# Designing a minibinder against an Acinetobacter Knr4/Smi1-like protein

The target was a Knr4/Smi1-like domain-containing protein from Acinetobacter, possibly just one domain of it. Its site combined a helical face with neighboring strands and loops, near a long acidic stretch.

Target sequence: MKNEIMPFPLEYKFITATEEQLGFNFPEKYKAKMQIDNGGEFGISLSDEDEDEDEDEDEDEDEDEDEDEDDYIESWFLFPFQDTTDIKRIKRTMGHLVEEHKSTREIEDFPANSVAIAHNGAGDYLLMRAADDSQLGEEIYLWRHDDVEFIYLIASSIAELIQYE

The starting binder had two helices and 68 residues: RRRKRRKRRRKRKLYRIMDRIIQKLFDKEVDELIEENGEDSIEDIFKIYQFFKFLRKFFRRLIIKLFQ

A model of the two together, with the target as the first chain:
């Protein structure tokens, strides 16, 4: 049946378990998104001043390379919450947010009081930040590994980046 | 500025290709293990995950050196 492709809904107990392991509490819009579909790939348009980029169609690009519009859209992947319901879910969430958080703590310049929620496969992360408490804010920030001094606000919440259906 | 953008774009494309290959290999290895051992495979899946995580870090460093 072609209509059997479904999101990966997440039981709330796994969110609570993740919060306990991290020592942070997640914001409501992010929790709502993750309950409907745990993880997932999405695109972000991060075109700042690149819209005046040349329209050179005669560049020697690889056949499998992005077109001009694809150059403005970066693919990002949400870390899922760990879901131990069955072996299929365990496999799918092996690279879960808590495990990846441990990895980011090993990065010398990674921002403090933050949790990485997504990656692009190239060493860059999207993150949420907490102030002086354990509550992560709704705002989404970009951190790039080759520009470690800066954290860029890119959205007021995950709902601006992901249209969960 | 244009030269930097093209270099970063090529790097990202290489990362995406490498990541997809590694993910496919991970999925295949783990599916075979689950088929052979069922739920007894969970600890071994985690070890395989850690190995592929190391491979991603290793190849990421190689890509960085290629573009220096």
């Amino acid at each position: 049946m072609k209509n059997e492709i479904m999101p990966f809904p997440l039981e709330y107990k796994f969110i609570t378990a993740t919060e306990e392991q991290l020592g942070f509490n997640f914001p409501e819009k992010y929790k709502a998104k993750m309950q409907i579909d745990n993880g997932g790939e999405f695109g972000i348009s991060l075109s700042d001043e690149d819209e005046d980029e040349d329209e050179d169609e005669d560049e020697d690009e690889d056949e499998d390379e992005d077109e001009d519009e694809d150059d403005y859209i970066e693919s990002w992947f949400l870390f899922p919450f760990q879901d131990t319901t069955d072996i299929k879910r365990i496999k799918r969430t092996m690279g879960h947010l808590v495990e990846e958080h441990k990895s980011t703590r090993e990065i010398e310049d990674f921002p403090a009081n933050s949790v990485a929620i997504a990656h692009n496969g190239a060493g860059d992360y999207l993150l949420m930040r907490a102030a002086d408490d354990s509550q992560l804010g709704e705002e989404i920030y970009l951190w790039r590994h080759d520009d470690v001094e800066f954290i860029y606000l890119i959205a007021s919440s995950i709902a601006e980046l992901i249209q969960y259906e | 500025r244009r030269r930097k953008r093209r270099k970063r774009r090529r790097k990202r494309k290489l990362y995406r290709i490498m990541d997809r290959i590694i993910q496919k290999l991970f999925d295949k290895e783990v599916d075979e293990l689950i088929e052979e051992n069922g739920e007894d495979s969970i600890e071994d899946i985690f070890k395989i995950y850690q190995f592929f995580k190391f491979l991603r870090k290793f190849f990421r460093r190689l890509i960085i050196k290629l573009f220096q």

All structures and outcomes here were computed, with predicted interfaces standing in for measurements. Each variant was compared with the parent sequence, meaning the best design up to that point. Substituted positions always belong to the binder.

## The N-terminal end and the helix flanks

The first variant changed R to E at position 1, where arginine had grazed target E49. With this substitution, the target was predicted to be held about equally tightly, so the parent stayed. The glutamate found no steady partner, suggesting that this terminal charge mattered little.

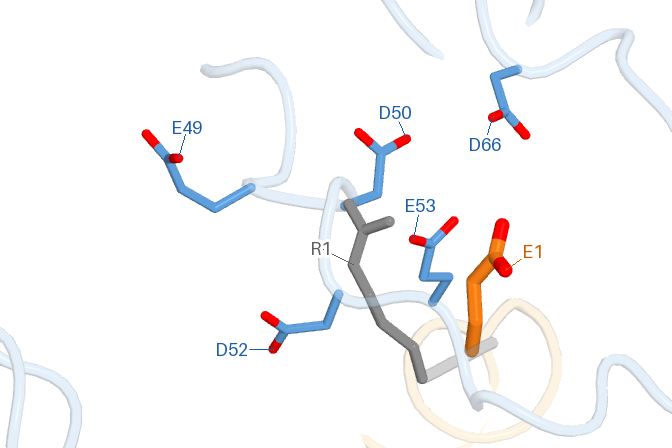
R to E at position 1 near target E49 and D50, with the old side chain gray, the new one orange and target residues blue. Dashes in these pictures mark polar contacts in a single prediction; only those that persist from model to model count as bonds in the text.

Next came K to E at position 11 in helix 1, where lysine had brushed target D146. Predicted affinity went up, and this became the parent sequence. E11 hydrogen-bonded to target H145, while binder R8 settled against target R144. These contacts may have outweighed the cost of placing an acid near D146.

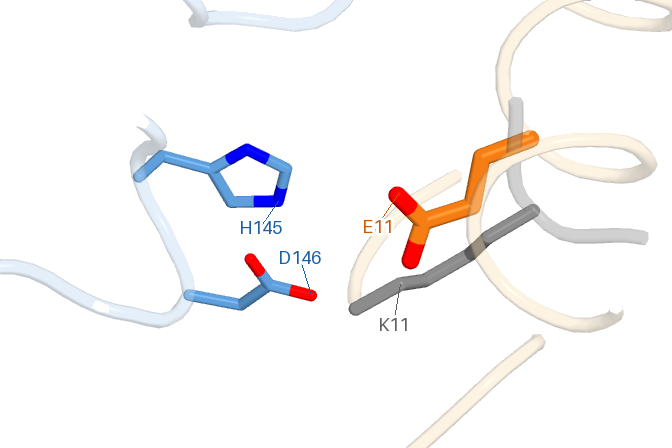
K to E at position 11, with target H145 and D146.

R to K at position 2 replaced an arginine that skimmed target D52, E53, E57 and D58. With lysine in place, modelled binding stayed level and the parent was retained. Lysine made no lasting contact, so those glancing interactions were probably dispensable.

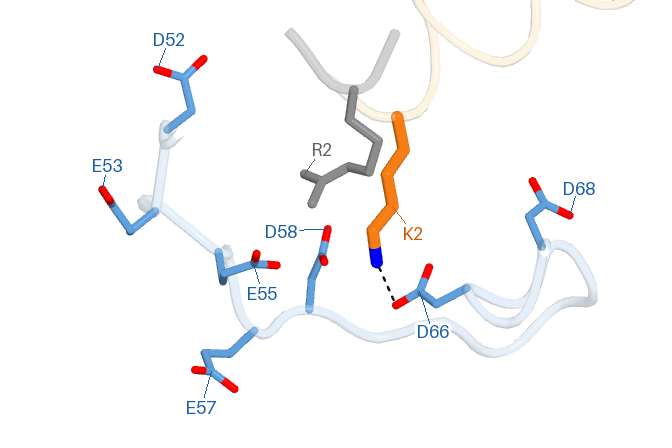
R to K at position 2, with target D52, E53, E57 and D58.

R to K at position 10 altered another light contact, with target D62. Swapped into the parent sequence, it left predicted binding essentially unaltered and was dropped. K10 had no stable partner, and a new salt bridge from binder K57 to target E106 brought no evident benefit.

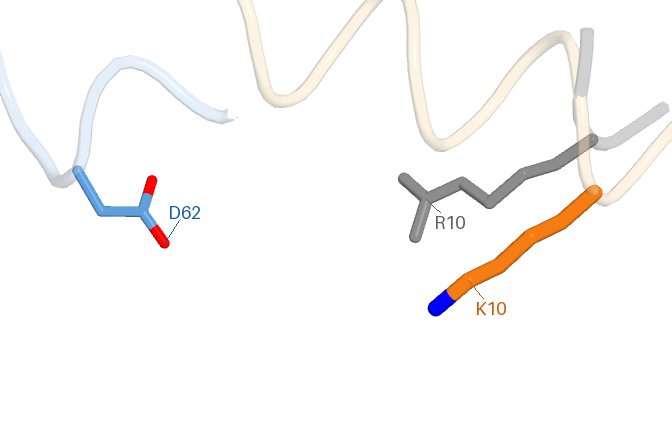
R to K at position 10, with target D62.

In helix 2, E to Y at position 39 replaced a glutamate just reaching target I87. The predicted hold on the target was about as tight, and the parent stood. Tyrosine lay against target D86 and I87, but binder I64 left target H145, perhaps cancelling any gain.

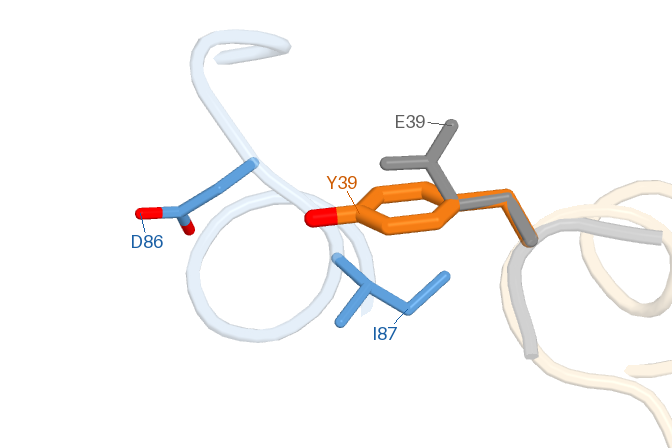
E to Y at position 39, with target D86 and I87.

## Helix 1 and the target's strands and loops

One variant combined R to E at position 1, R to Q at position 3, F to K at position 26 and R to V at position 60. R1 had rested on target D50 and R60 on target A122; F26 had grazed target K91, and R3 had no regular partner. Predicted affinity went down, and the variant was discarded. No reliable pose emerged to explain why, though the position 1 substitution had been neutral earlier.

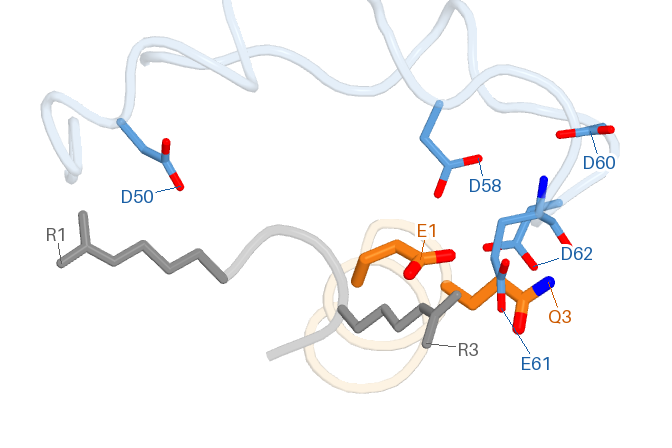
R to E at position 1 and R to Q at position 3, laid onto the earlier pose near target D50, D58 and D62.

Another brought together R to P at position 2, R to K at position 6, R to M at position 16 and F to Y at position 26. R6 had formed a salt bridge with target D62. The others had only light contacts: R2 with the acidic stretch, R16 with target S75 and F26 with target K91. With these in place, modelled binding rose, and all four were carried forward. K6 paired with target D62 and D66, M16 packed against target F77, Y26 brushed target K91 and M94, and P2 had no steady contact. The added charge pairing or nonpolar packing may have helped, but neither was isolated.

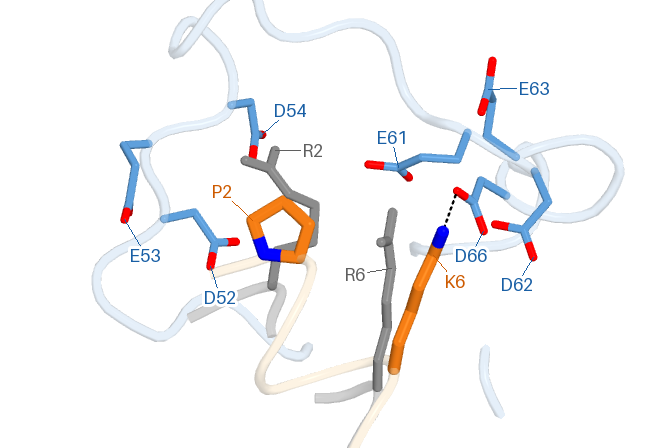
R to P at position 2 and R to K at position 6, with target D52, E53, D62 and D66.

M to I at position 16 then replaced the methionine lying on target F77. Swapped into the parent, it made no clear difference to predicted binding, so methionine stayed. Isoleucine only grazed target N120. Binder Y15 and D19 gained packing on target H145 and G121 respectively, while binder R8 lost its salt bridge to target D146. The F77 contact therefore seemed replaceable.

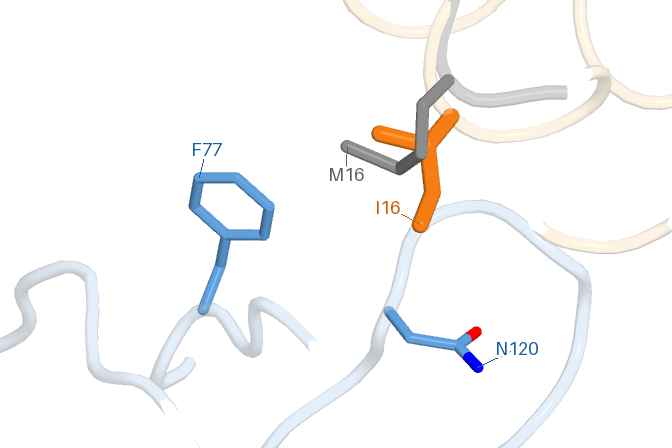
M to I at position 16, with target F77 and N120.

## Charged contacts along both helices

The next variant carried R to K at position 5, R to E at position 9, K to Q at position 53 and I to V at position 64. R5 had lacked a steady partner, while R9 and I64 had packed on target Y72 and H145 respectively. K53 had made a salt bridge to target E100 and a hydrogen bond to target S103. The target was predicted to be held more weakly, so the parent remained. In a shifted pose, K5 lay on Y72, while E9, Q53 and V64 kept only marginal contacts. Losing the lysine's polar bonds was one plausible cause.

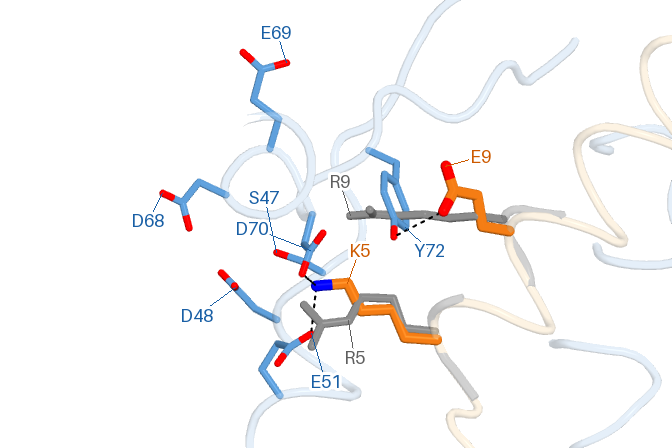
R to K at position 5 and R to E at position 9, with target D48, E51 and Y72.

P to E at position 2 came with Q to S at position 50, K to E at position 53 and R to H at position 60. P2 had been unengaged, Q50 had hydrogen-bonded to target E99, K53 had bonded to target E100 and S103, and R60 had covered target A122 and G123. Computed affinity dropped, and the set was rejected. E2 and S50 had no steady partners, whereas H60 retained A122 and bonded to the G123 backbone. Binder E53 sat near E100, and binder Y49 lost its hydrogen bond to that residue. Repulsion probably contributed, amid other gained and lost contacts.

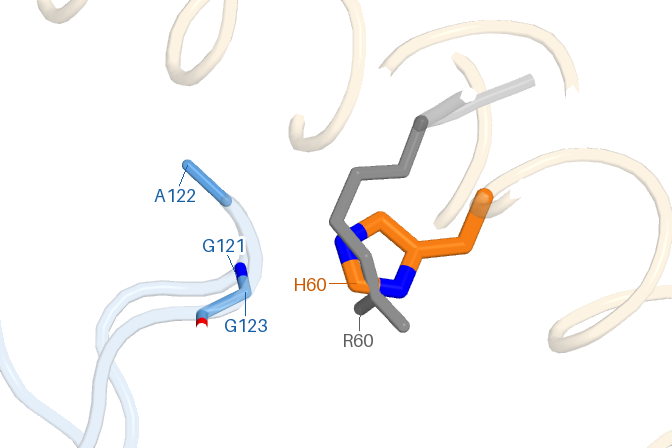
R to H at position 60, with target G121, A122 and G123.

K to R at position 6 reversed an earlier substitution, removing the lysine paired with target D62 and D66. With arginine restored, predicted binding stayed level, and lysine was kept. Arginine merely brushed target E55 and D56, so those salt bridges were unlikely to explain the earlier gain.

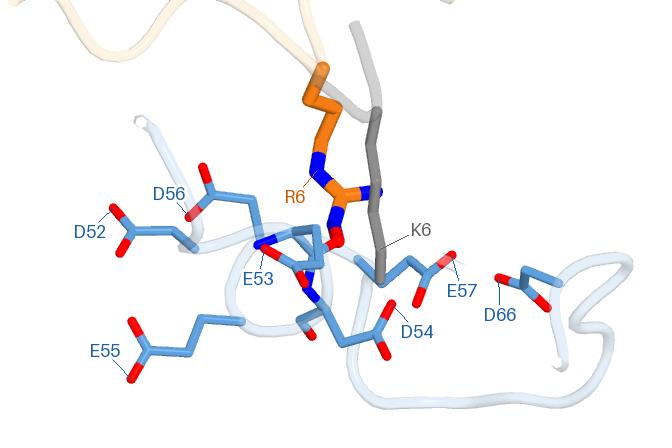
K to R at position 6, with target E55, D56 and D66.

Then came K to Y at position 6, R to L at position 12, D to T at position 27 and R to A at position 60. K6 had paired with target D62 and D66, R12 with the target S75 backbone and D27 with target K91; R60 had covered target A122 and G123. Swapped into the parent, these severely impaired predicted binding and were discarded. The pose moved, with L12 on target Y72 and E74 and binder M16 on S75. Y6 was unengaged, T27 grazed K91 and A60 grazed target G121. Removing several polar contacts together may have been too costly.

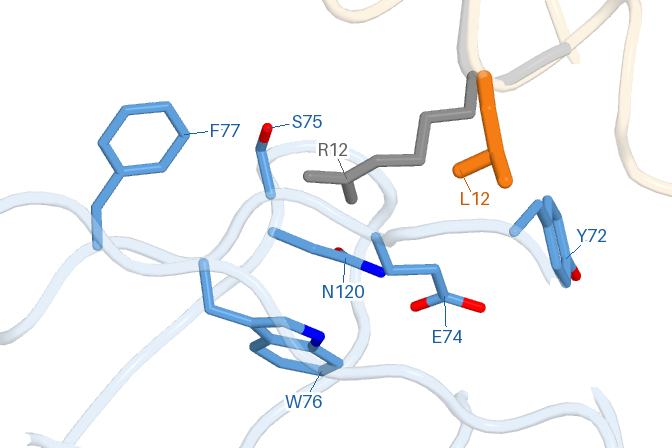
R to L at position 12, with target Y72, E74 and S75.

K to T at position 53, on its own, replaced the lysine bonded to target E100 and S103. The predicted grip on the target weakened, so lysine stayed. Threonine made no steady contact, although binder E11 regained its bond to target H145. As with glutamine and glutamate, the likely problem was losing a long, positive side chain facing an acidic helix.

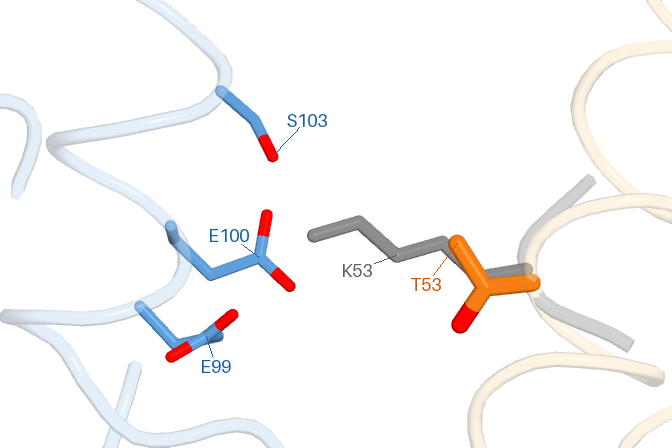
K to T at position 53, with target E99, E100 and S103.

## Around the target's A122 and D146 loops

Y to S at position 15 replaced a ring resting on target G121 and A122. Predicted affinity went up sharply, making this the parent sequence. Serine still touched A122, but the pose shifted: binder M16 moved from target F77 to N120, binder D19 met G121, and binder E11 bonded to target H145. The smaller side chain probably let helix 1 seat better against this glycine-rich loop.

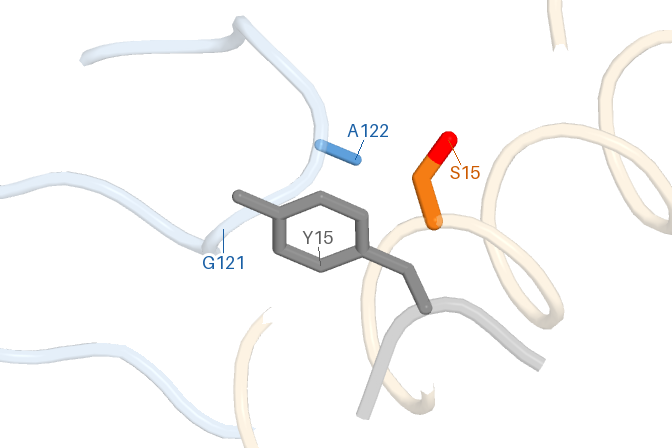
Y to S at position 15, with target G121 and A122.

A further variant combined R to Y at position 8, R to V at position 20, D to S at position 27 and R to N at position 60. R8 had gripped target D146 through its side chain and backbone, and R20 had bonded to target E41 and S75. D27 had grazed target K91, while R60 had covered target A122 and G123. With these in place, modelled binding fell, and the parent was kept. In the altered pose, Y8 only packed on D146 and V20 lost its partners, although S27 bonded to K91 and N60 to the target G121 backbone. Binder K53 also lost its salt bridge, by then with target E99. The new hydrogen bonds apparently could not compensate.

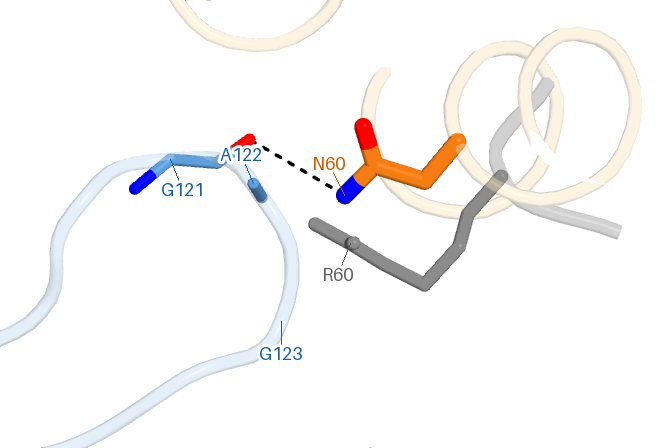
R to N at position 60, with target G121, A122 and G123.

K to H at position 6 accompanied R to N at position 8, D to Q at position 31 and Y to N at position 49. K6 had by then no steady partner, while R8 and D31 had salt bridges to target D146 and K91 respectively. Y49 had spanned target M94, G95 and E99 and bonded to target E100. Swapped into the parent, the set impaired predicted binding and was dropped. H6 met target E65 and N8 still hydrogen-bonded to D146, but Q31 only brushed K91, N49 retained just M94, and binder Q50 lost E99. Thinner coverage of the helical face was a plausible explanation.

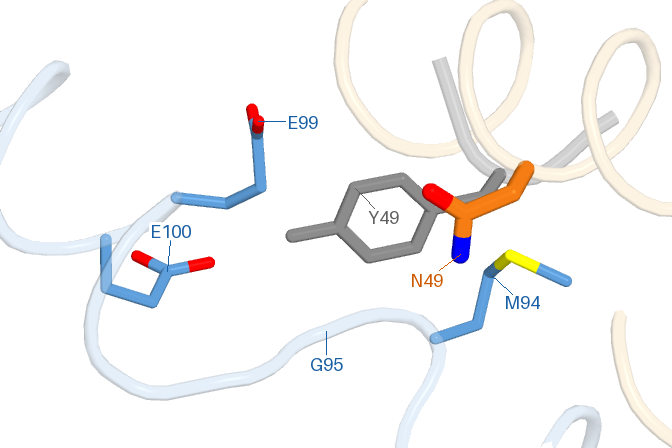
Y to N at position 49, with target M94, G95, E99 and E100.

## The start of helix 1

R to K at position 8 replaced the arginine gripping target D146. The target was predicted to be held equally tightly, and arginine stayed. Lysine kept only the packing, while binder R5 met target D48 and binder F46 met target E99. The polar bonds to D146 thus appeared nonessential.

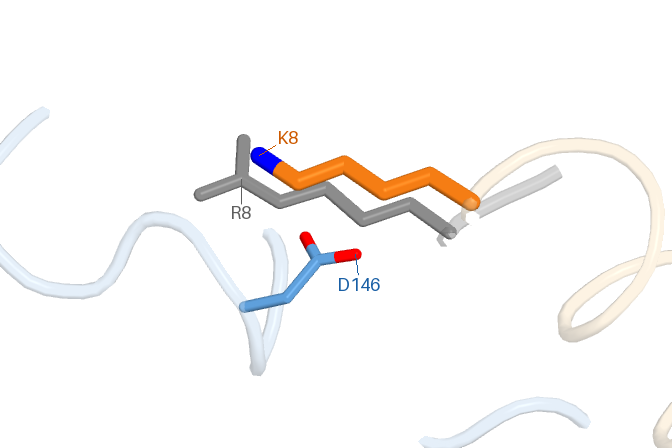
R to K at position 8, with target D146.

P to K at position 2 replaced a proline barely reaching target D56. Computed affinity was flat, leaving the parent unchanged. Lysine again found no steady partner, and new contacts from binder R9 to target D48 and binder I64 to target H145 gave no clear advantage.

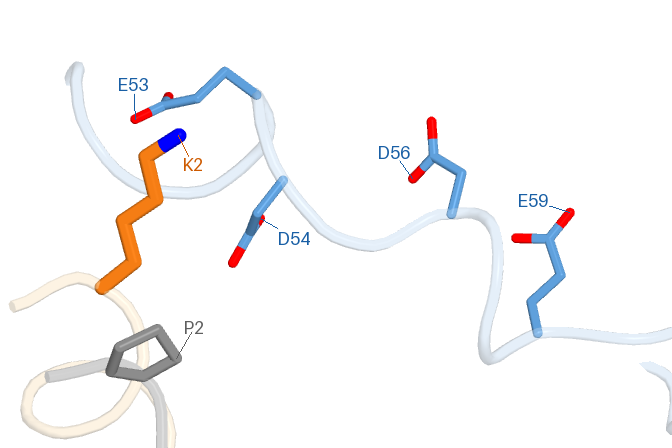
P to K at position 2, with target E53, D54 and D56.

## What this target wanted from a binder

The best design carried P2, K6, E11, S15, M16 and Y26. It had a confidently modelled interface and was predicted to bind far better than the start.

Its sequence was: RPRKRKKRRRERKLSMIMDRIIQKLYDKEVDELIEENGEDSIEDIFKIYQFFKFLRKFFRRLIIKLFQ

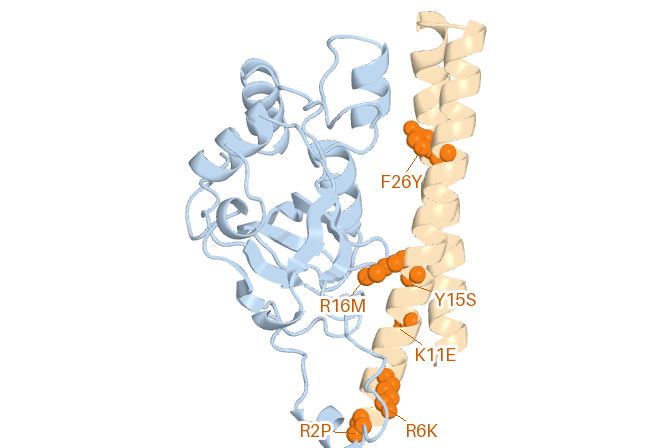
The final complex, with the target pale blue, the binder pale orange and side chains differing from the start as orange spheres.

The clearest predictions favored small serine over tyrosine at position 15 against target A122, glutamate over lysine at position 11 beside target H145, and lysine at position 53 facing target E99, E100 and S103.

On the helical face, the models placed nonpolar binder residues V30, I34, I42, I45 and F46 over target I87, I90, K91 and M94, though none was substituted. Binder D31 paired with target K91, and binder Y49 and Q50 engaged target E99 and E100. Binder R12 paired with target E51 and E74, R20 with target E41, and R60 covered the target's A122 loop. Variants replacing these polar and aromatic residues were predicted to bind worse, but always carried other substitutions too.

Overall, the predictions favored keeping those contacts while avoiding bulk at position 15 and a neutral or acidic residue at position 53. Single substitutions near the N terminus made little predicted difference, despite the target's acidic stretch nearby.